Molecular recognition of CcmA by a nanobody

A surface rich in glycine gives a binding partner few side chains to grip and leaves much of its polar backbone within reach. The site studied here, on the cell shape determination protein CcmA from Pseudomonadota, set such glycines among methionines, histidines and basic residues, mostly in loops. The chemical problem was how to cover this mixed surface closely while accommodating its polar groups. The binder was a nanobody of 124 residues. All structures were predicted, and every judgement of binding was computed from them rather than measured.

The target sequence, possibly one domain of the protein: MESHGGKIEGPFAVDRDLTIHGMVAGQATVRSGCRLVLRGTVTSDLVIEPGAYAAVHGMVNGTVINQGGHVEIHGMVGAVVDTAPSSRTVIAHGAVITRRT

The starting nanobody: EVQLVESGGGLVRAGGSLRLSCAASLRTSSLRISNMGWFRQDPGKEREFVAAINWEEGFTSYPDSVKGRFTISKDNARNAVYLQMNNLKPEDTAVYYCAVFALNIRTGEDHPYWGQGTQVTVSS

The predicted pose of the binder on its target:
């Protein structure tokens, strides 16, 4: 899996399987059919398209917006919003959600 | 697995400054810090993100409420982070918690560890 340790100016599209251990300054979007492993930080929202996958071990300062993909939250996120019946968001033991809705 | 010691809180007048410190003791050699940060909470309210630093690369992030006033820094040798808080306002009054996000490279577990908190009170 491709790995990225630098700073990326958002908005940024994850359009291939990717591990981010750096930073996305802004919004990140995981495209359908792509896998993100986030160990670093997204400073705004993380958007998950239908059929996308994300594992959040690091931080999302904004909202994880799950539009129909599969999200596992192990780290810290601001909020979680599932927008579709097919959205599958798993909040692991020890995960932190700082703004509850 | 991880012990966190926070210090530096206290009472300060509005417009003043405080510096918080947090040192992490990793109890096993299989733990690797990925991120450290600061969070705050008033009684009866949700925990609020304040500052974070990526351990390997040093990138920092802040919410708009503290941007320009608060600065997070780190000391990798001591496994420590610091929060410099300038131009403090009464709304910054809270218990401040240090957090460590650590990956256990043996087991693959990656979840946050929390300190006990230190009180910051800003009077007008």

Residues are numbered sequentially along each chain, without an antibody numbering scheme. In the starting model, the nanobody met the target with its three binding loops, CDR1, CDR2 and CDR3, and with part of its framework. Each round tested one or more swaps in the nanobody against the parent sequence, meaning the best design up to that point.

Round 1. The swap of F to I at position 101, in CDR3, was predicted to enhance affinity for the target. The phenylalanine had rested against the target's M59, G75 and M76; isoleucine kept both methionines and touched G58 in place of G75. Elsewhere, the nanobody's E46 gained a salt bridge to the target's R99 and its S61 reached the target's M23, while its A52 lost touch with M59. A compact aliphatic group may have fitted between the methionines more comfortably than a ring, although the other shifts could also have contributed. This variant became the parent sequence.

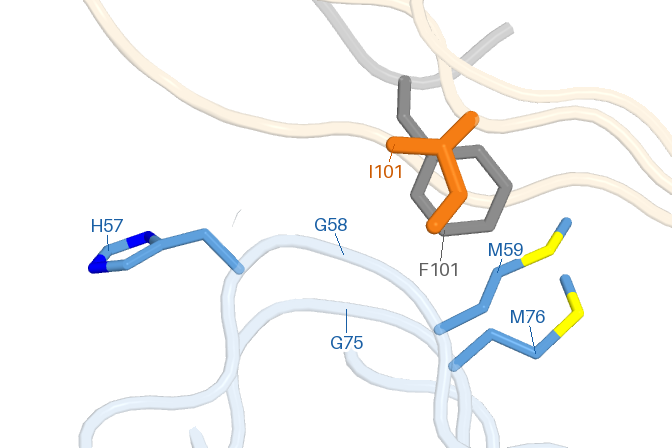
F to I at position 101 is shown near the target's G58, M59, G75 and M76, with the old side chain gray, the new one orange and target residues blue. In every panel, a dashed line is a polar contact in that particular model; the description keeps to bonds found in a majority of the models.

Round 2. After the swap of E to D at position 57, in CDR2, modelled binding was weaker. The glutamate had lain against the target's G5 and formed a hydrogen bond to its H21. Aspartate lost that bond and only grazed G5, G6 and G22. Since the two residues carry the same charge, the likely cause was reach: a side chain shorter by one methylene could not deliver its carboxylate to the histidine. E57 was retained.

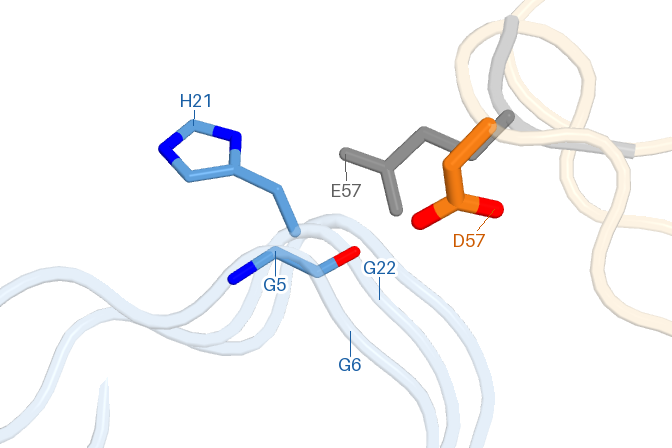
E to D at position 57 is shown with the target's G5, G6, H21 and G22.

Round 3. With R changed to K at position 106, in CDR3, predicted affinity was essentially maintained. Neither residue made a lasting contact with the target. Exchanging one positive side chain for another at a position outside the interface would be expected to matter little, and the parent sequence kept its arginine.

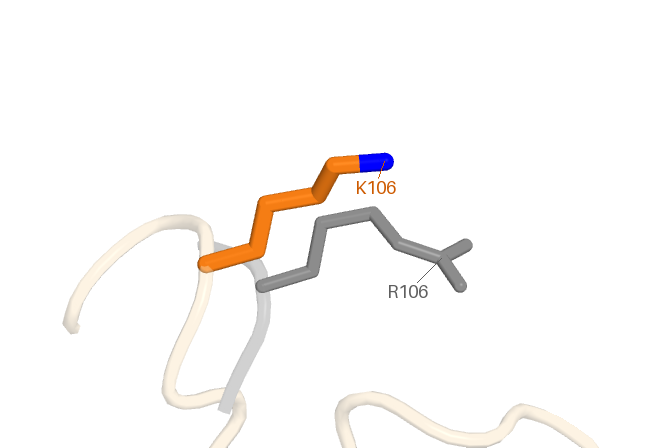
R to K at position 106 is shown, with no target residue near enough to be drawn.

Round 4. The swap of I to W at position 101 was computed to be strongly affinity-reducing. Isoleucine had fitted against the target's G58, M59 and M76, but the tryptophan variant could not be placed reliably on the target, so its contacts were unknown. Taken with round 1, this suggested a space of limited size, which admitted phenylalanine, suited isoleucine better and could not hold an indole. I101 stayed.

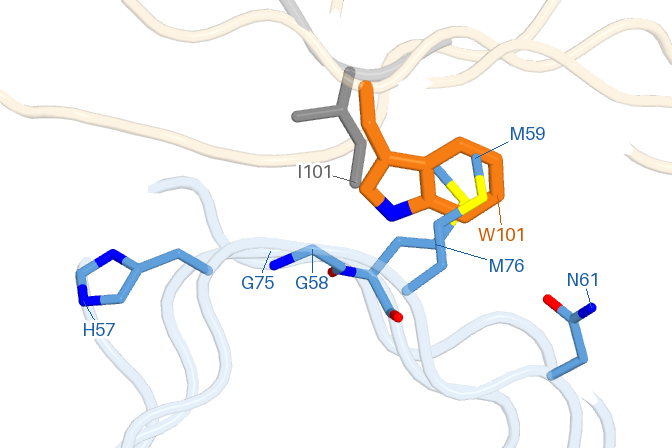
I to W at position 101 is shown near the target's G58, M59 and M76, with the variant laid onto the earlier design's pose.

Round 5. Changing N to I at position 54, in CDR2, left predicted binding about level with that of the parent sequence. The asparagine had made a hydrogen bond to the backbone of the target's H21. Isoleucine gave this up and lay against G22, M23, G40 and T41, while the salt bridge between the nanobody's E46 and the target's R99 disappeared. The new nonpolar contact may have roughly repaid the lost polar interactions. The swap was not carried forward.

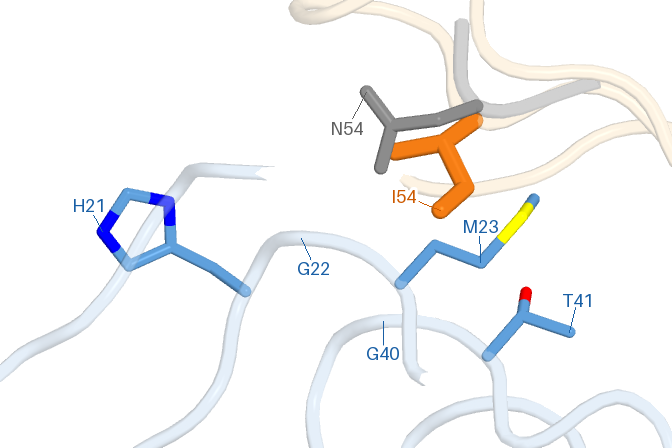
N to I at position 54 is shown with the target's H21, G22, M23, G40 and T41.

Round 6. When D was changed to K at position 110, in CDR3, predicted affinity fell sharply. The aspartate had touched the target's H57 and formed a hydrogen bond with it, and in the starting model it had also paired with the target's R39. No dependable complex emerged for the lysine variant. Placing a positive charge beside that arginine probably introduced repulsion, in addition to removing the histidine's partner. The parent sequence was unchanged.

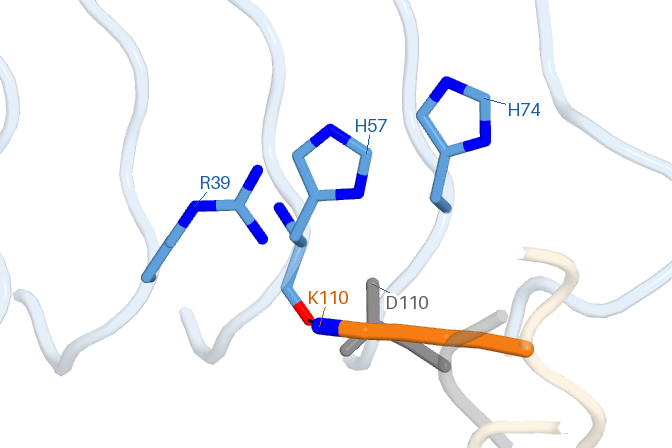
D to K at position 110 is shown with the target's R39, H57 and H74.

Round 7. The swap of N to D at position 35, in CDR1, was predicted to reduce affinity greatly. The asparagine had formed hydrogen bonds to the target's T41 and to the backbone of its R39, and had touched M59. The aspartate variant found no convincing binding arrangement. These side chains are almost the same shape, but an amide can both donate and accept hydrogen bonds, whereas a carboxylate only accepts them. Loss of the donor, or the cost of burying a charge, was a plausible explanation. N35 was kept.

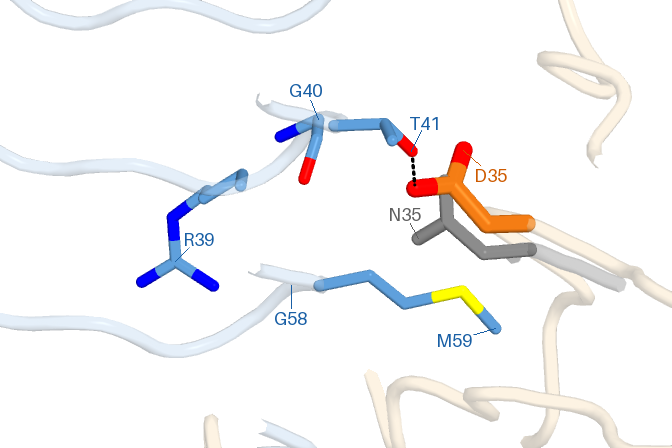
N to D at position 35 is shown with the target's R39, G40, T41 and M59.

Round 8. After the swap of N to L at position 54, modelled binding was stronger. Leucine exchanged the hydrogen bond to the target's H21 backbone for contact with G22, M23 and G40, and the nanobody's F39 gained contact with the target's M59. Isoleucine had covered nearly the same patch without benefit, so nonpolar character alone could not account for the gain. Leucine branches one carbon farther from the backbone and may have settled more easily, though the contacts did not establish this. L54 entered the parent sequence.

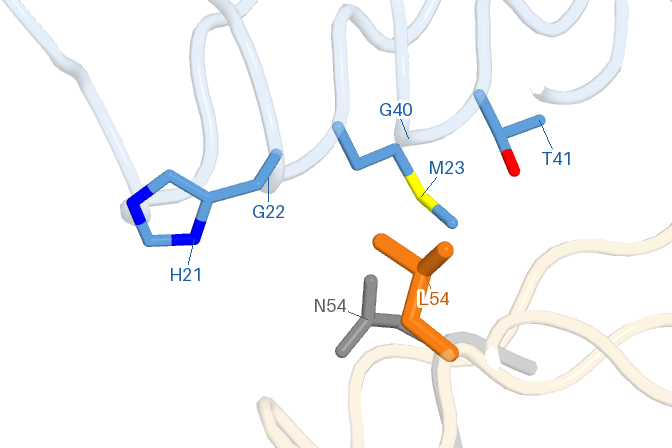
N to L at position 54 is shown with the target's H21, G22, M23, G40 and T41.

Round 9. The swap of I to W at position 101 was tried again, now alongside L54, and predicted affinity worsened markedly. Isoleucine's contacts with the target's G58, M59 and M76 again gave way to a complex too uncertain to interpret. The change in CDR2 had apparently made no extra room for a large ring here, and I101 remained.

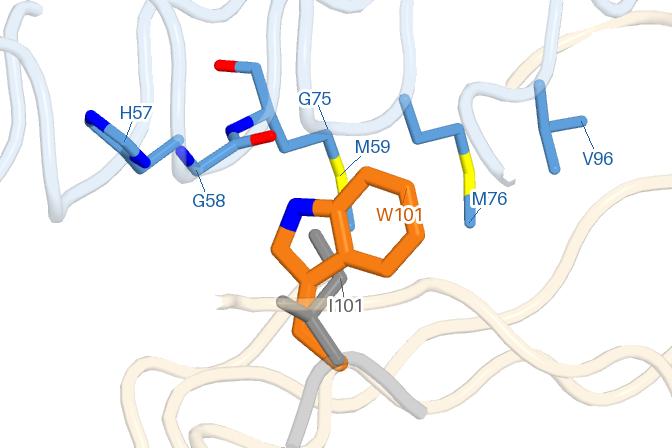
I to W at position 101 is shown with the target's G58, M59, G75 and M76.

Round 10. The swap of F to Y at position 59, in CDR2, was computed to be about affinity-neutral. Both rings lay against the target's G6, K7 and M23, and tyrosine added a hydrogen bond to the K7 backbone. The nanobody's S61 gained a hydrogen bond to the target's N61 but left M23, while its P112 and W114 lost contact with the target's A95 and T98, respectively. A new hydrogen bond often yields little because both partners must first give up water, and the losses elsewhere may have offset any benefit. The parent sequence kept F59.

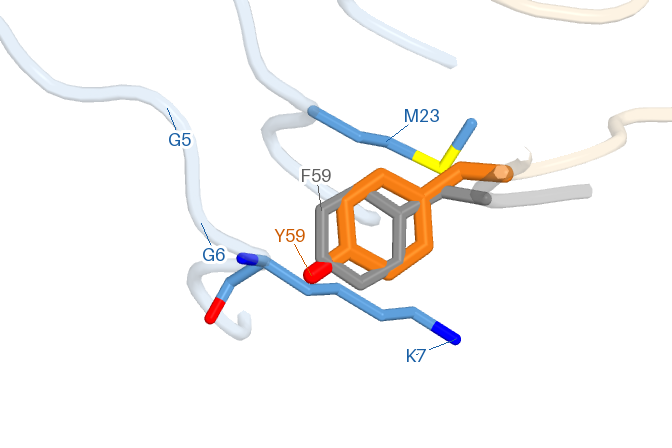
F to Y at position 59 is shown with the target's G5, G6, K7 and M23.

Round 11. Three swaps were made together: F to Q at position 59, I to V at position 101 and D to L at position 110. Predicted binding was far weaker than for the parent sequence, and no trustworthy complex was obtained. Glutamine removed the ring that had covered the target's G6, K7 and M23. Valine shortened the side chain lying against G58, M59 and M76, and leucine could not reproduce aspartate's salt bridge to R39 or hydrogen bond to H57. Any of these could have contributed, so none could be singled out. All were discarded.

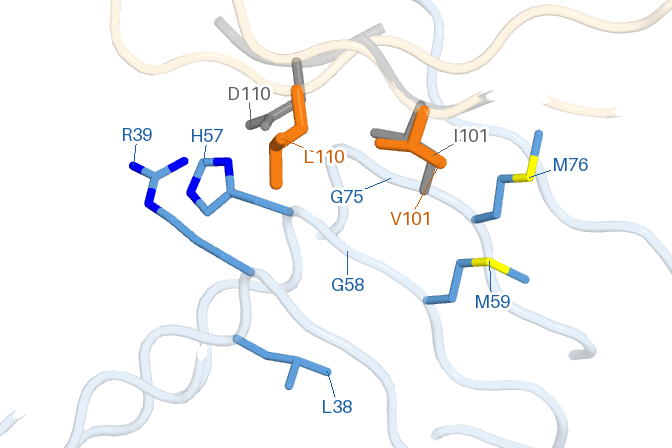
I to V at position 101 and D to L at position 110 are shown near the target's R39, H57, M59 and M76, with the variant laid onto the earlier design's pose.

Round 12. When P was changed to V at position 112, in CDR3, predicted affinity went up. Proline had touched the target's M76, G94, A95 and V96. Valine stayed against M76 and V96 and formed a hydrogen bond between its own backbone and that of G94. Unlike proline, valine has a backbone NH and no ring constraining the chain, and either difference could have improved the fit. Distant contacts also shifted: the nanobody's S61 bonded to the target's N61, for example, while its N35 lost the bond to the target's R39 backbone. V112 joined the parent sequence.

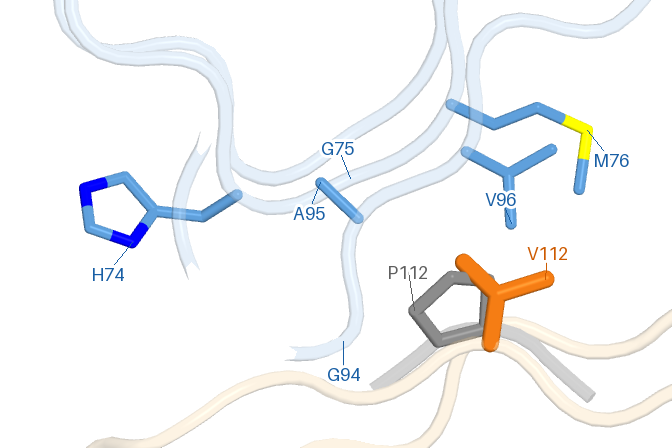
P to V at position 112 is shown with the target's M76, G94, A95 and V96.

Round 13. The combination of F to L at position 59, S to K at position 61 and A to G at position 99 was predicted to reduce affinity severely. In the parent sequence, F59 had covered the target's G6, K7, G22 and M23, S61 had bonded to its N61, and A99 had only brushed its M76. The variant could not be positioned with confidence. A lost aromatic face, a long cation in place of a small hydroxyl, and a more flexible base for CDR3 were all possible causes that this round could not separate. None of the swaps was kept.

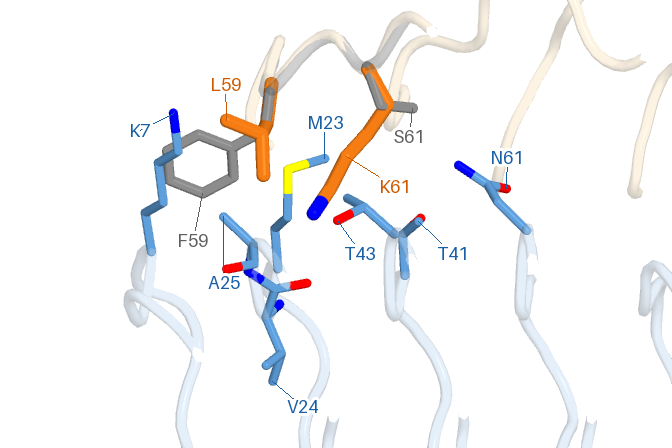
S to K at position 61 and F to L at position 59 are shown near the target's K7, M23 and N61, with the variant laid onto the earlier design's pose.

Round 14. After the swaps of F to Y at position 59, N to D at position 104 and D to Y at position 110, modelled binding was stronger. Y59 again lay on the target's G6, K7 and M23 and bonded to the K7 backbone. Position 104, in CDR3, had no persistent target contact before or after. Y110 rested against R39 and H57, giving up aspartate's hydrogen bond to H57 and contact with H74, while the nanobody's V112 lost its backbone bond to the target's G94. Aromatic rings can associate favorably with arginine and histidine, which made Y110 a plausible contributor, but it was never tested alone. All three swaps passed into the parent sequence.

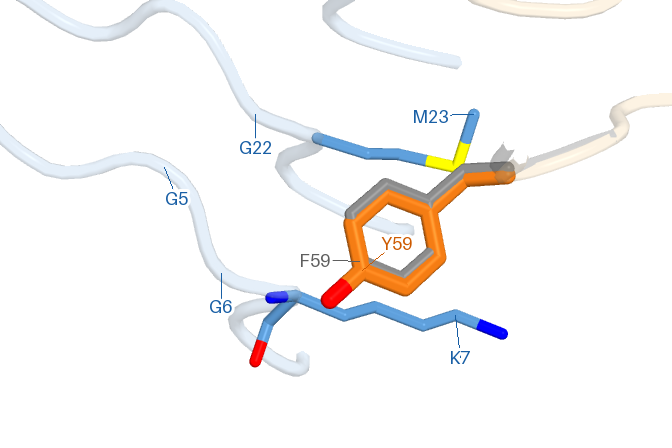
F to Y at position 59 is shown with the target's G5, G6, K7, G22 and M23.

Round 15. With Y changed to W at position 110, predicted affinity was broadly maintained. Tryptophan lay against the target's R39 and H57 as tyrosine had, and added a hydrogen bond to H57. This position seemed open enough to accept either ring, with no evident return on the extra bond. Y110 was retained.

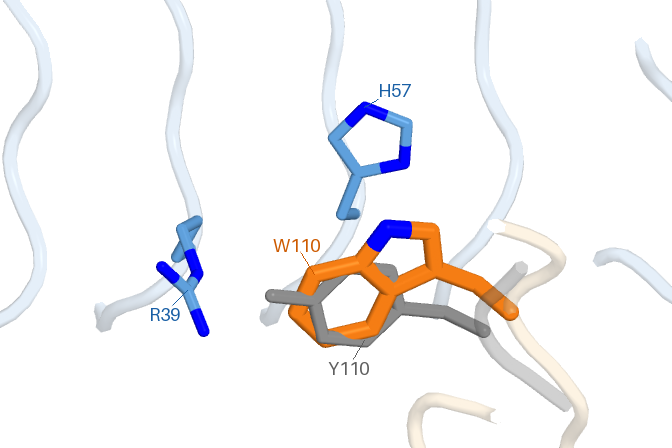
Y to W at position 110 is shown with the target's R39 and H57.

Round 16. The swap of V to G at position 112 was computed to be strongly affinity-reducing. Valine had packed against the target's G75, M76 and V96, whereas the glycine variant gave no reliable complex. Glycine also has a backbone NH, so that group alone was evidently insufficient. Proline and valine both supplied nonpolar bulk and restrained the chain, and glycine probably suffered for doing neither. V112 stayed.

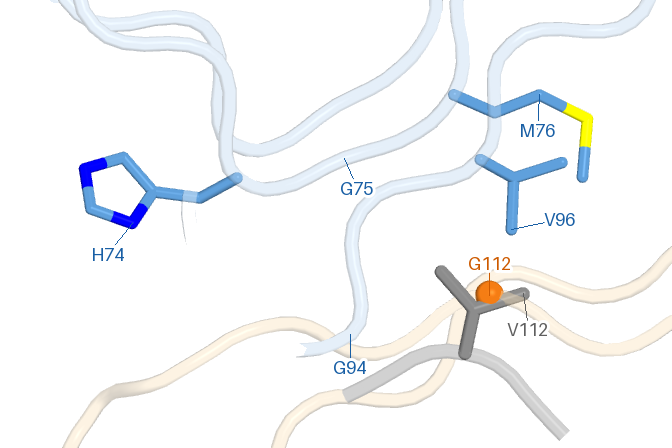
V to G at position 112 is shown with the target's G75, M76, G94 and V96.

The best design overall was the one from round 14, carrying L54, Y59, I101, D104, Y110 and V112. It was predicted to bind far better than the starting nanobody, and its interface was modelled with confidence.

The final sequence: EVQLVESGGGLVRAGGSLRLSCAASLRTSSLRISNMGWFRQDPGKEREFVAAILWEEGYTSYPDSVKGRFTISKDNARNAVYLQMNNLKPEDTAVYYCAVIALDIRTGEYHVYWGQGTQVTVSS

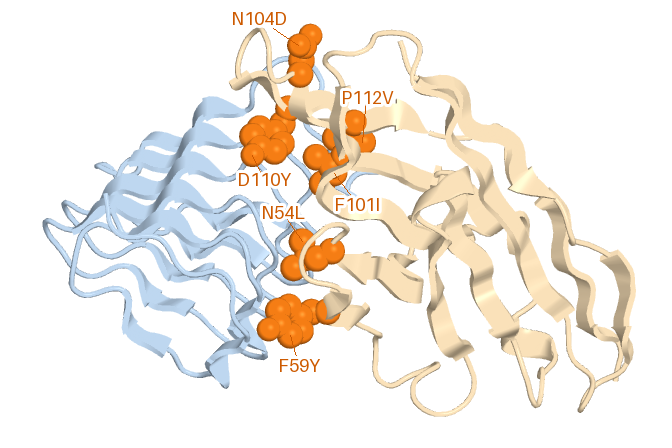
The whole final complex is shown with the target pale blue, the nanobody pale orange and the side chains that differ from the start as orange spheres.

For this target, the predictions favored well-fitted nonpolar groups against the methionines and neighboring glycines. On the nanobody, that meant isoleucine at position 101 against the target's G58 and M76, valine at 112 against G75, M76 and V96, and leucine at 54 against G22, M23 and G40. The framework residues F39, F49 and W114, which were never varied, extended this cover around the target's M59 and M76. Aromatic rings served at position 59, where phenylalanine or tyrosine lay over the target's G6, K7 and M23, and at 110, where tyrosine or tryptophan met its R39 and H57.

Among polar residues, the predictions favored a neutral amide at position 35, beside the target's T41, and a glutamate at 57 long enough to reach its H21. They argued against tryptophan at 101, glycine at 112, lysine at 110, and aspartate at 35 or 57. Nonaromatic residues at position 59 were also suspect, although they were tried only with other swaps. An added hydrogen bond did not by itself promise better predicted binding; the size, shape and charge of each side chain had to suit the patch it faced.